# A helical minibinder for an Activator of Hsp90 ATPase homologue domain

A methionine flanked by a histidine and a pair of glycines marks this site on the target, an Activator of Hsp90 ATPase homologue 1/2-like C-terminal domain-containing protein.

Target sequence: MGVNTKVTVERTIDAPVDVVFDILSNPQRHHELDGSGFVRSVDHADRLQEVGQVFTMNMQGSHMGGEYKTDNHVSGYAKDKLLAWKTAPAGTEPPGWEWLWELESQGPNETLVRHTYDWSKVTDKKLLEKVKFPLVSEEQLTDTLARLASATSS

Starting minibinder, 86 residues: GIEDMSPEELEKRRFEVFLEIAKELKEAIKLIGKGISAEEFKKRIDELLKELDELYDALGPEENKFIILGALERQKDEIIEKIKKN

Backbone model:
Amino acid sequence: MGVNTKVTVERTIDAPVDVVFDILSNPQRHHELDGSGFVRSVDHADRLQEVGQVFTMNMQGSHMGGEYKTDNHVSGYAKDKLLAWKTAPAGTEPPGWEWLWELESQGPNETLVRHTYDWSKVTDKKLLEKVKFPLVSEEQLTDTLARLASATSS
Amino acid sequence: GIEDMSPEELEKRRFEVFLEIAKELKEAIKLIGKGISAEEFKKRIDELLKELDELYDALGPEENKFIILGALERQKDEIIEKIKKN
Repeated sequence: MGVNTKVTVERTIDAPVDVVFDILSNPQRHHELDGSGFVRSVDHADRLQEVGQVFTMNMQGSHMGGEYKTDNHVSGYAKDKLLAWKTAPAGTEPPGWEWLWELESQGPNETLVRHTYDWSKVTDKKLLEKVKFPLVSEEQLTDTLARLASATSS
Repeated sequence: GIEDMSPEELEKRRFEVFLEIAKELKEAIKLIGKGISAEEFKKRIDELLKELDELYDALGPEENKFIILGALERQKDEIIEKIKKN
């Protein structure tokens, strides 16, 4: 009896792995990728290069009633292979959900991309009682991969 | 009041209140162990959270608020606990 606590989507993208990773590790490019439509712009961010960095994004979405900000805490980093972060409303500690990107080169112009939204570490009982995960659908995650593919063609 | 505000005015005020809470939480963390009053901090944040909750109710579906309000309240409680431990 399994309880799903994550959603993983994947796509093969016709681009070198370092090109794909360069886009993902640059928060200034995230608004182009976001299939949910929530990411508006960077408030404060450097290029992502190591675990422990925090980048702050300006967000908006009708499902959240308008504008908000998130602090995103880099939780995983391996150049050209892996990038992960945990998102929190600005000023707060992450509730536990995490965004994971995994890249595998399939050739000089071909990258397998896996993207995982994982909420297994969300333990706040009030949050779990009021919010039904996933907060972003599989369809929205798949759209993010399509947007990433498009971004590598630009 | 809220009843007199346009949807645009309500959205701006809600964002302003959210930003003020985030600012107060970040500043309070810096003051732990330096004489910050848990009681005064709690009163200030609770007043802001009440206003934020009302603004969310005025503007949108109830589920929109739980991610943000829950995170803000949890952070408030954690800071209060840390202040009391000095």

A computed score for the interface stands behind every effect on binding described here, and the structures too were modelled rather than measured.

At the start, binder helix 3 covered that methionine, Met64, and reached target Trp97, Leu127 and Val131. Binder helix 1 followed the target strand from Gly65 to Asp71, and both helices met the target loop around Thr92. Each step was made from, and compared with, the incumbent, meaning the best design up to that point.

## Step 1: Leu25→Lys

Leu25, in binder helix 1, only grazed target Gly91 and Thr92. With lysine in its place, predicted binding was much weaker, and the starting design remained the incumbent. The variant could not be placed reliably on the target. Leucine may support the packing of the binder's helices beside this loop, a role for which a charged side chain is poorly suited.

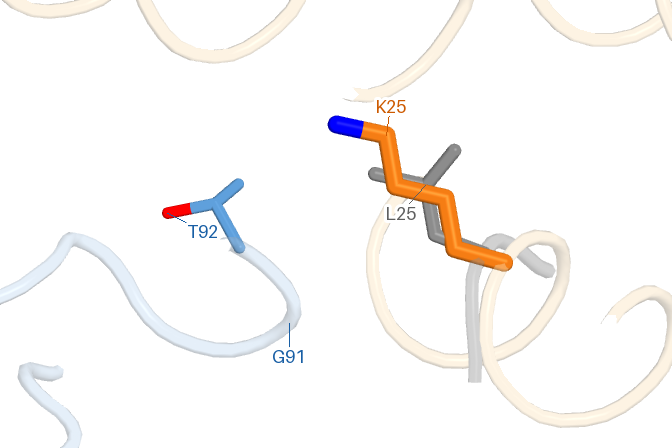
Leu25→Lys laid onto the incumbent's pose near target Gly91 and Thr92, with the old side chain gray, the new one orange and target residues blue. These views use one predicted model apiece and draw its polar contacts as dashes; a bond that most other predictions lack is treated as absent in the text.

## Step 2: Asn64→Gly

Asn64, early in binder helix 3, hydrogen-bonded to the backbone of target Ser62 and His63 and rested against His63 and Met64. The predicted effect of glycine was strongly positive, and the variant became the incumbent.

Gly64 formed a backbone-to-backbone hydrogen bond with target His63. Binder Pro61 gained contact with target His63 and Gly65, and binder Glu62 formed a salt bridge with target Lys130, although binder Ile67 lost target Leu135. Removing the side chain probably let the two main chains approach more closely, drawing neighboring residues into the interface.

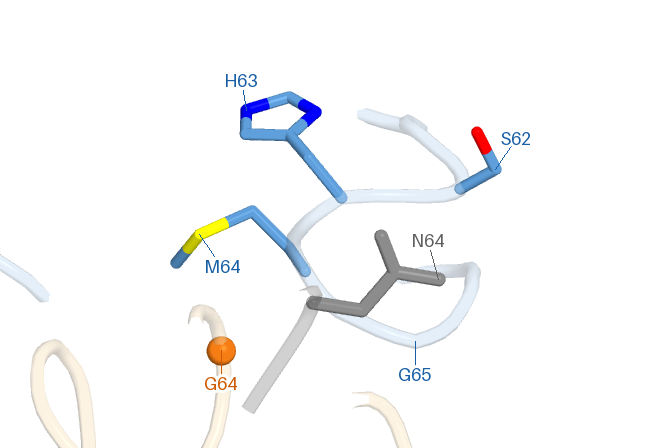
Asn64→Gly with target Ser62, His63, Met64 and Gly65.

## Step 3: Pro61→Val/Gly70→Ile

Pro61, in the binder loop before helix 3, lay against target His63 and Gly65, while Gly70, within that helix, had no lasting contact. The pair was computed to be favorable, and both substitutions were carried forward.

Val61 met target Met64 and Gly65, and Ile70 reached target Asp124, Lys126 and Leu127. Among other shifts, binder Glu11 met target Gly65 and binder Arg14 gained a hydrogen bond to the backbone of target Glu67, while binder Phe18 lost target Pro89. Added nonpolar packing is a plausible cause, but this step could not apportion the credit.

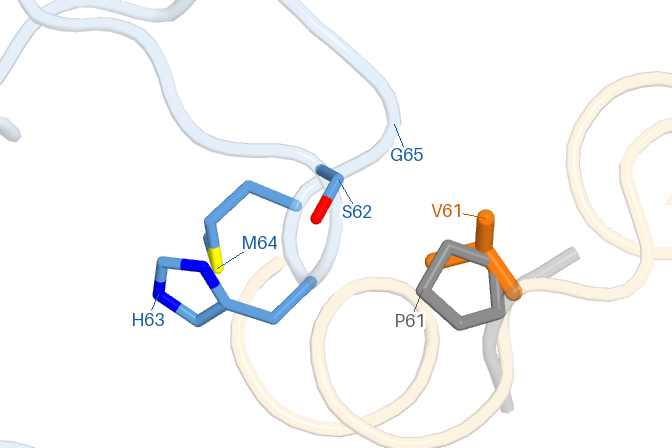
Pro61→Val with target Ser62, His63, Met64 and Gly65.

## Step 4: Leu72→Ala

Leu72 of binder helix 3 leaned on target Thr92. Trimming it to alanine was predicted to boost binding, and this variant took over as incumbent.

Ala72 hardly reached Thr92, but binder Tyr56 gained contact with target Met64, and binder Ile67 with target Trp97. Ile67 gave up target Leu135, which it had regained in step 3, and binder Phe18 lost target Ala90. The smaller side chain may have let the helices settle differently against the target.

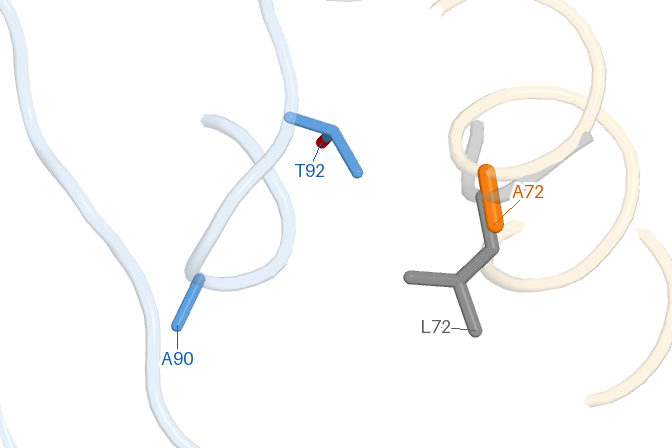
Leu72→Ala beside target Ala90 and Thr92.

## Step 5: Glu11→Met

Glu11 of binder helix 1 touched target Gly65. Predicted binding was essentially unchanged with methionine, and the incumbent stayed. Met11 only brushed the glycine, which presumably offered little surface for a hydrophobic side chain to bury.

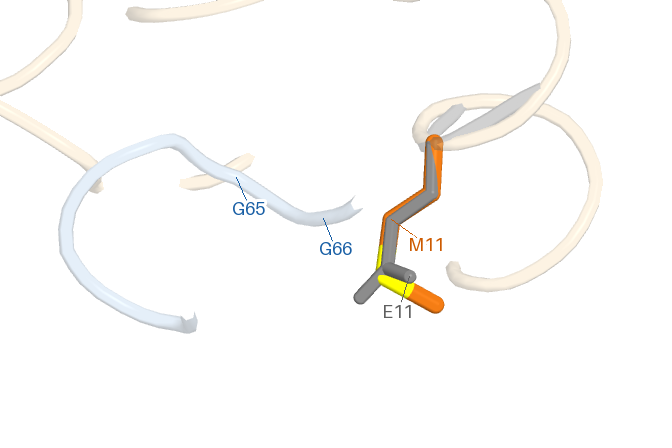
Glu11→Met near target Gly65 and Gly66.

## Step 6: Leu19→Glu

Leu19, further along binder helix 1, lay against target Lys69. The substitution was computed to be about neutral and was not kept. Glu19 formed a salt bridge with the same lysine. Ion pairs at a protein surface often gain little over the hydration they displace, which may explain the even trade.

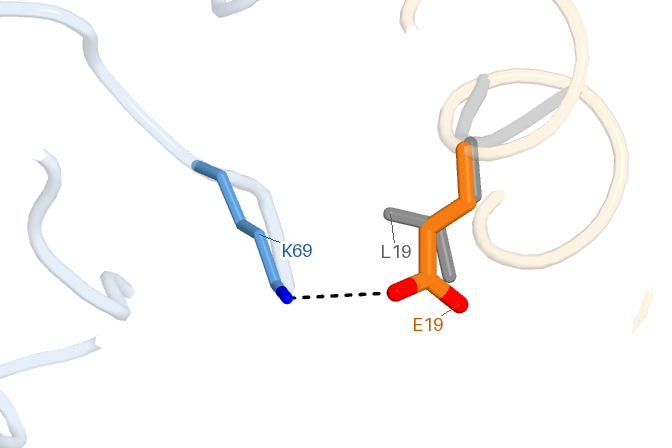
Leu19→Glu with target Lys69.

## Step 7: Ile70→Gly/Arg74→Glu

In the incumbent, binder Ile70 contacted target Asp124, Lys126 and Leu127, while binder Arg74, a helical turn away, hydrogen-bonded to the backbone of target Glu93 and Pro94. The predicted effect of replacing both was negligible, so the incumbent stood. Gly70 scarcely met Asp124, and Glu74 had no stable partner on the target. The lost contacts apparently contributed little, unless the two substitutions offset each other.

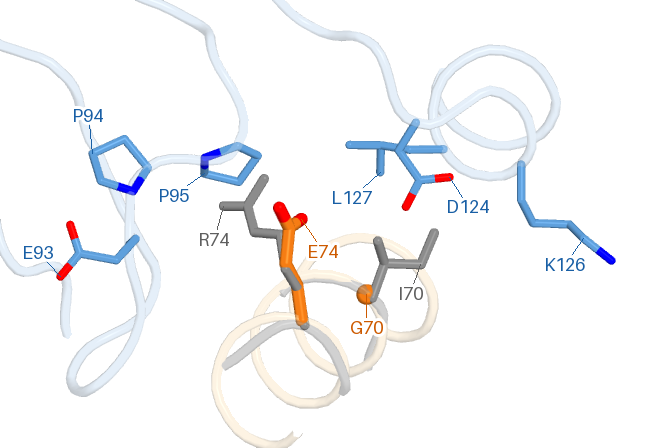
Ile70→Gly/Arg74→Glu with target Glu93, Pro94, Pro95, Asp124, Lys126 and Leu127.

## Step 8: Ala71→Gln

Ala71 of binder helix 3 sat against target Pro89 and Thr92. Glutamine left predicted binding much as it was, and alanine was retained. Gln71 kept both contacts, reached target Pro95 and hydrogen-bonded to the backbone of target Glu93, while binder Ile67 also met Pro89. The cost of ordering and desolvating a flexible polar side chain may have cancelled these additions.

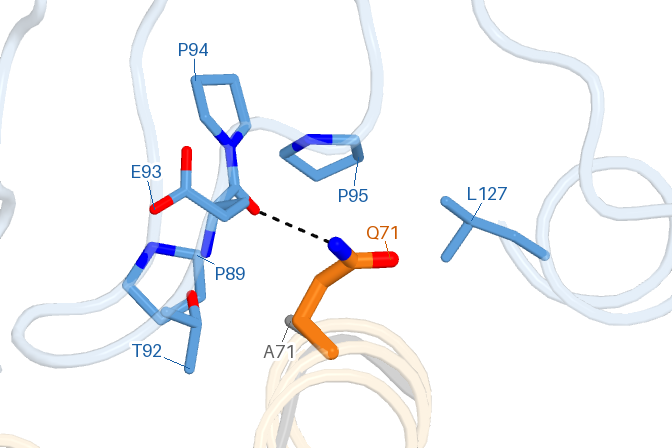
Ala71→Gln among target Pro89, Thr92, Glu93, Pro94, Pro95 and Leu127.

## Step 9: Arg14→Lys

Arg14 of binder helix 1 lay over target Gly65 and hydrogen-bonded to the backbone there and at Glu67. Lysine was predicted neither to boost nor to diminish binding appreciably, and it was not adopted. It preserved these interactions and added a hydrogen bond to the backbone of target Met64. Either long, cationic donor seems able to serve the carbonyl groups along this stretch.

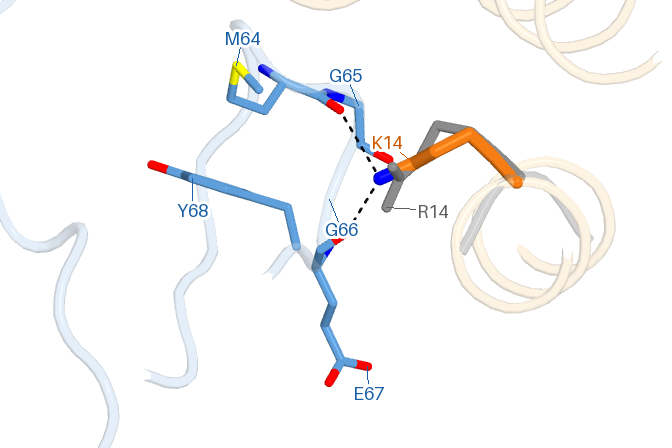
Arg14→Lys alongside target Met64 through Tyr68.

## Step 10: Glu11→Arg

This substitution reversed the charge of binder Glu11, which adjoined target Gly65. Predicted binding was about the same, leaving the incumbent in place. Like methionine, arginine made only glancing contact with the glycine, suggesting a peripheral position with little preference for charge.

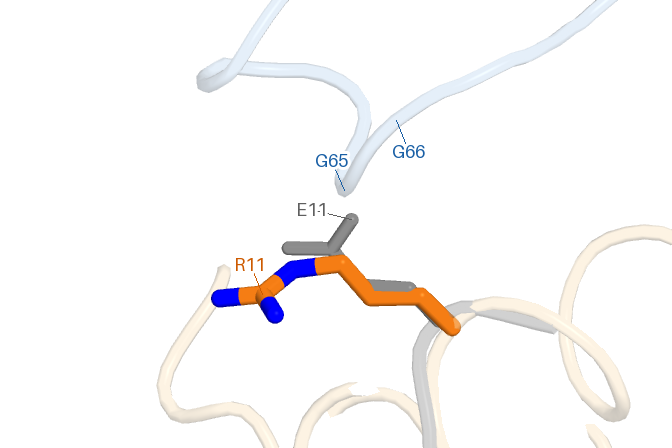
Glu11→Arg near target Gly65 and Gly66.

## Step 11: Gln75→Lys

Gln75 of binder helix 3 rested on target Thr92. The computed effect of lysine was roughly neutral, and glutamine stayed.

Lys75 kept that contact and formed a salt bridge with target Glu93. However, binder Glu78 now lay close to the same negative charge, and the salt bridge from binder Glu62 to target Lys130 disappeared, along with some reshuffling of the packing. The electrostatic gains and losses may have balanced.

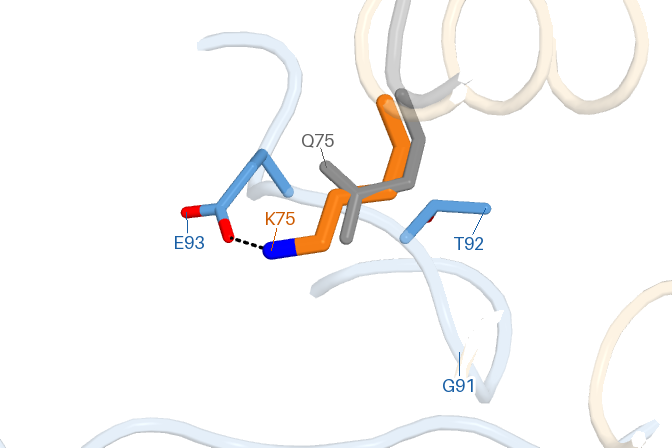
Gln75→Lys with target Gly91, Thr92 and Glu93.

## Step 12: Tyr56→Leu/Val61→Trp

Tyr56, in binder helix 2, pressed against target Met64 and hydrogen-bonded to its backbone, while binder Val61 touched target Met64 and Gly65. Replacing both was computed to be highly unfavorable, and the incumbent was kept.

No dependable model of the bound variant emerged. Leucine lacks tyrosine's hydrogen-bonding hydroxyl, and tryptophan may be too bulky where the chains run close together. Either substitution, or both, could have been responsible.

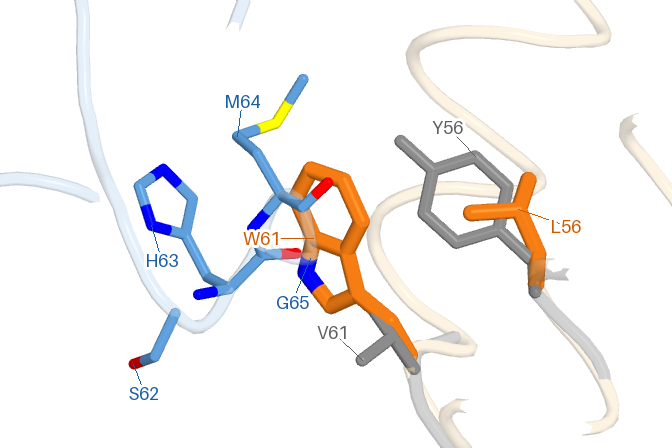
Tyr56→Leu/Val61→Trp laid onto the incumbent's pose, with target Ser62, His63, Met64 and Gly65.

## Step 13: Leu19→Gly

Binder Leu19, the neighbor of target Lys69, here lost its side chain altogether. Predicted binding was practically unchanged, and the incumbent remained. Gly19 made no persistent contact with the target. Together with the glutamate result, this suggests that touching Lys69 from this position mattered little.

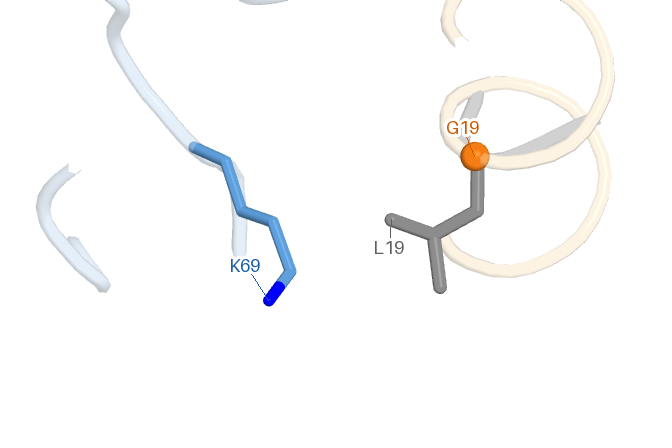
Leu19→Gly near target Lys69.

## Step 14: Ile70→Ser

Binder Ile70, which spanned target Asp124, Lys126 and Leu127, was now replaced alone. Serine had no clear predicted effect and was not carried forward. It merely skimmed Asp124 and Leu127, so the isoleucine's packing appeared dispensable. This points indirectly to binder Val61 as the source of the gain in step 3, although valine was never introduced on its own.

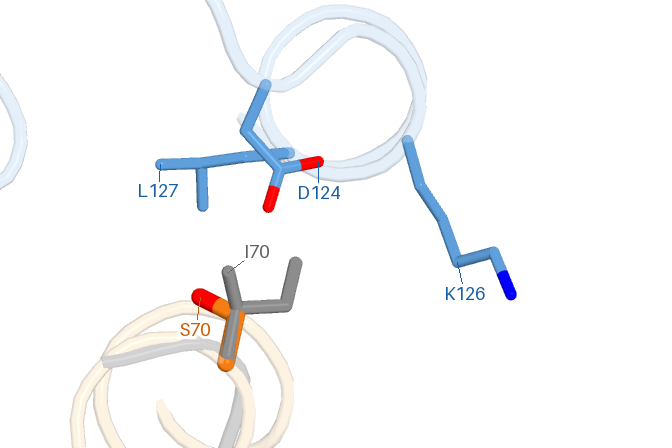
Ile70→Ser with target Asp124, Lys126 and Leu127.

## Step 15: Glu11→Arg/Ala22→Val

On binder helix 1, Glu11 touched target Gly65 and Ala22 touched target Ala90. The double substitution was computed to make little difference, and the incumbent held. Arg11 and Val22 each kept the original partner. Since arginine alone had been neutral, position 22 evidently had room for a small branched side chain but drew no benefit from it.

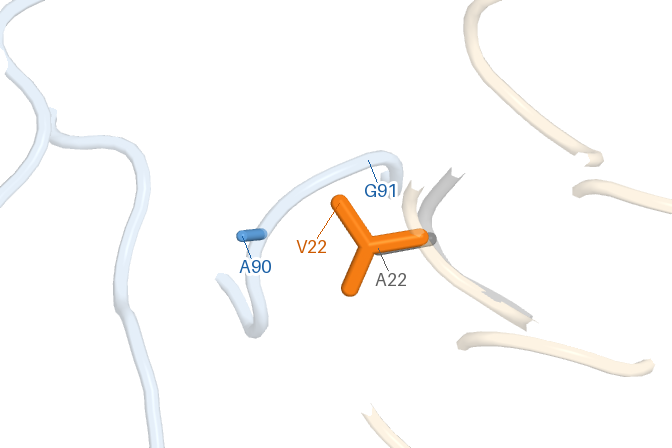
Ala22→Val beside target Ala90 and Gly91.

## Step 16: Lys26→His/Ile67→Phe

Lys26 of binder helix 1 formed a salt bridge with target Asp71 and touched target Gly91. Ile67 of binder helix 3 nestled among target Met64, Trp97 and Val131. Predicted binding was reduced when both were replaced, and neither substitution was kept.

His26 still touched Gly91 but offered Asp71 a hydrogen bond in place of the salt bridge, and Phe67 retained Met64 and Trp97 while losing Val131. Binder Glu11, Glu62 and Phe66 also lost interactions with target Gly65, Lys130 and Lys126, respectively. The loss of charge, a poor fit of the flat aromatic ring, or both might account for the decline.

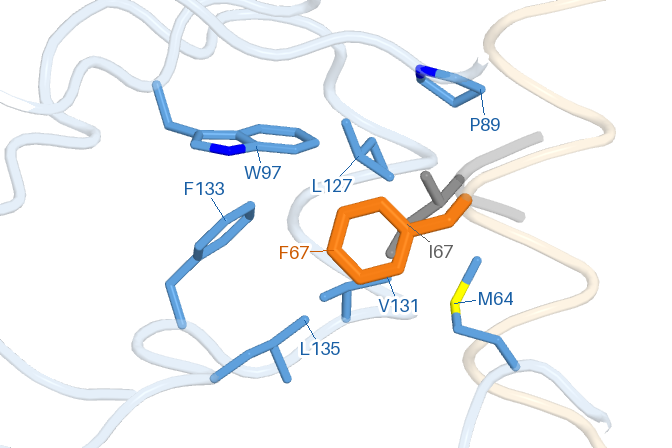
Ile67→Phe among target Met64, Pro89, Trp97, Leu127, Val131, Phe133 and Leu135.

## Step 17: Ser37→Asp

Ser37 lay in a binder loop with no sustained target contact. Aspartate left predicted binding effectively unchanged, and the incumbent stayed. The new side chain found no partner either, as expected so far from the interface.

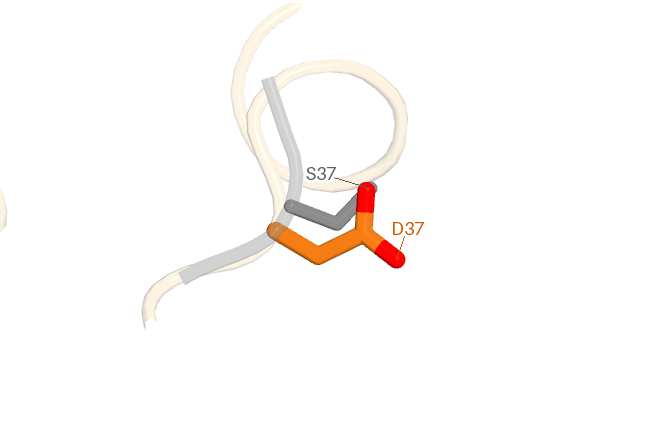
Ser37→Asp, with no target residue near enough to be drawn.

## Step 18: Ala22→Leu/Gln75→Leu

Binder Ala22 and Gln75 approached the same target loop from different helices, touching Ala90 and Thr92, respectively. The predicted effect of two leucines was strongly negative, and the variant was set aside.

Its placement on the target was too uncertain for contacts to explain the loss. Leucine may have exceeded the space that accommodated valine at position 22, or position 75 may need a polar tip, as both glutamine and lysine have. Neither substitution was tested separately.

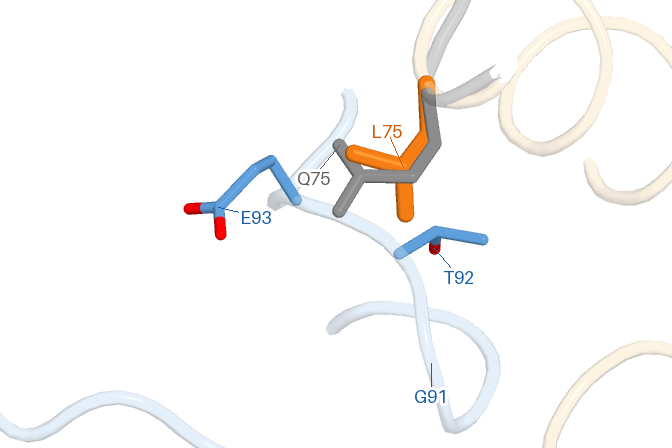
Gln75→Leu laid onto the incumbent's pose, with target Gly91, Thr92 and Glu93.

## The final design: Pro61→Val/Asn64→Gly/Gly70→Ile/Leu72→Ala

The best design overall was the incumbent established in step 4. Its predicted binding was much stronger than that of the starting design, and its interface was modelled with confidence.

Final sequence: GIEDMSPEELEKRRFEVFLEIAKELKEAIKLIGKGISAEEFKKRIDELLKELDELYDALGVEEGKFIILIAAERQKDEIIEKIKKN

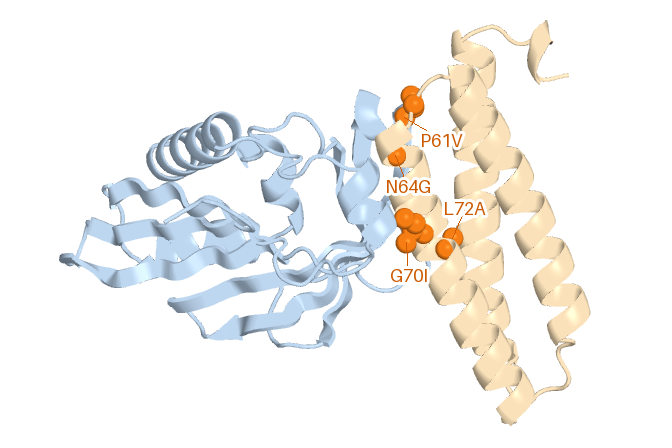
The whole final complex, with the target pale blue, the binder pale orange and the side chains that differ from the start shown as orange spheres.

## What this target wants from a binder

The predictions favored a close approach to the target segment from His63 to Gly65. Glycine at binder position 64 gave the largest gain and allowed a hydrogen bond between the backbones. Binder Tyr56, Val61, Ile67 and Ile68 surrounded target Met64 with nonpolar surface, and Ile67 extended to target Trp97 and Val131. A cationic donor at binder position 14, either arginine or lysine, engaged the adjacent target backbone.

Along the target strand, binder Phe15 and Phe18 supplied aromatic packing at target Tyr68, though neither was varied. Salt bridges joined binder Lys26 to target Asp71 and binder Glu62 to target Lys130, but their individual worth was not isolated. Facing the target loop from Ala90 to Thr92, the predictions preferred alanine to leucine at binder position 72 and leucine to lysine at 25. They accepted alanine or valine at 22, and glutamine or lysine at 75.

The substitutions to avoid, on this computed evidence, were Leu25→Lys and the pairs Tyr56→Leu/Val61→Trp, Lys26→His/Ile67→Phe and Ala22→Leu/Gln75→Leu. Each pair both added bulk at a contact and altered a polar side chain. Binder positions 11, 19 and 70 tolerated very different residues, and new salt bridges or hydrogen bonds from positions 19, 71 and 75 brought no clear gain. Overall, the predictions rewarded a snug fit around the target's methionine more than additional polar side-chain contacts.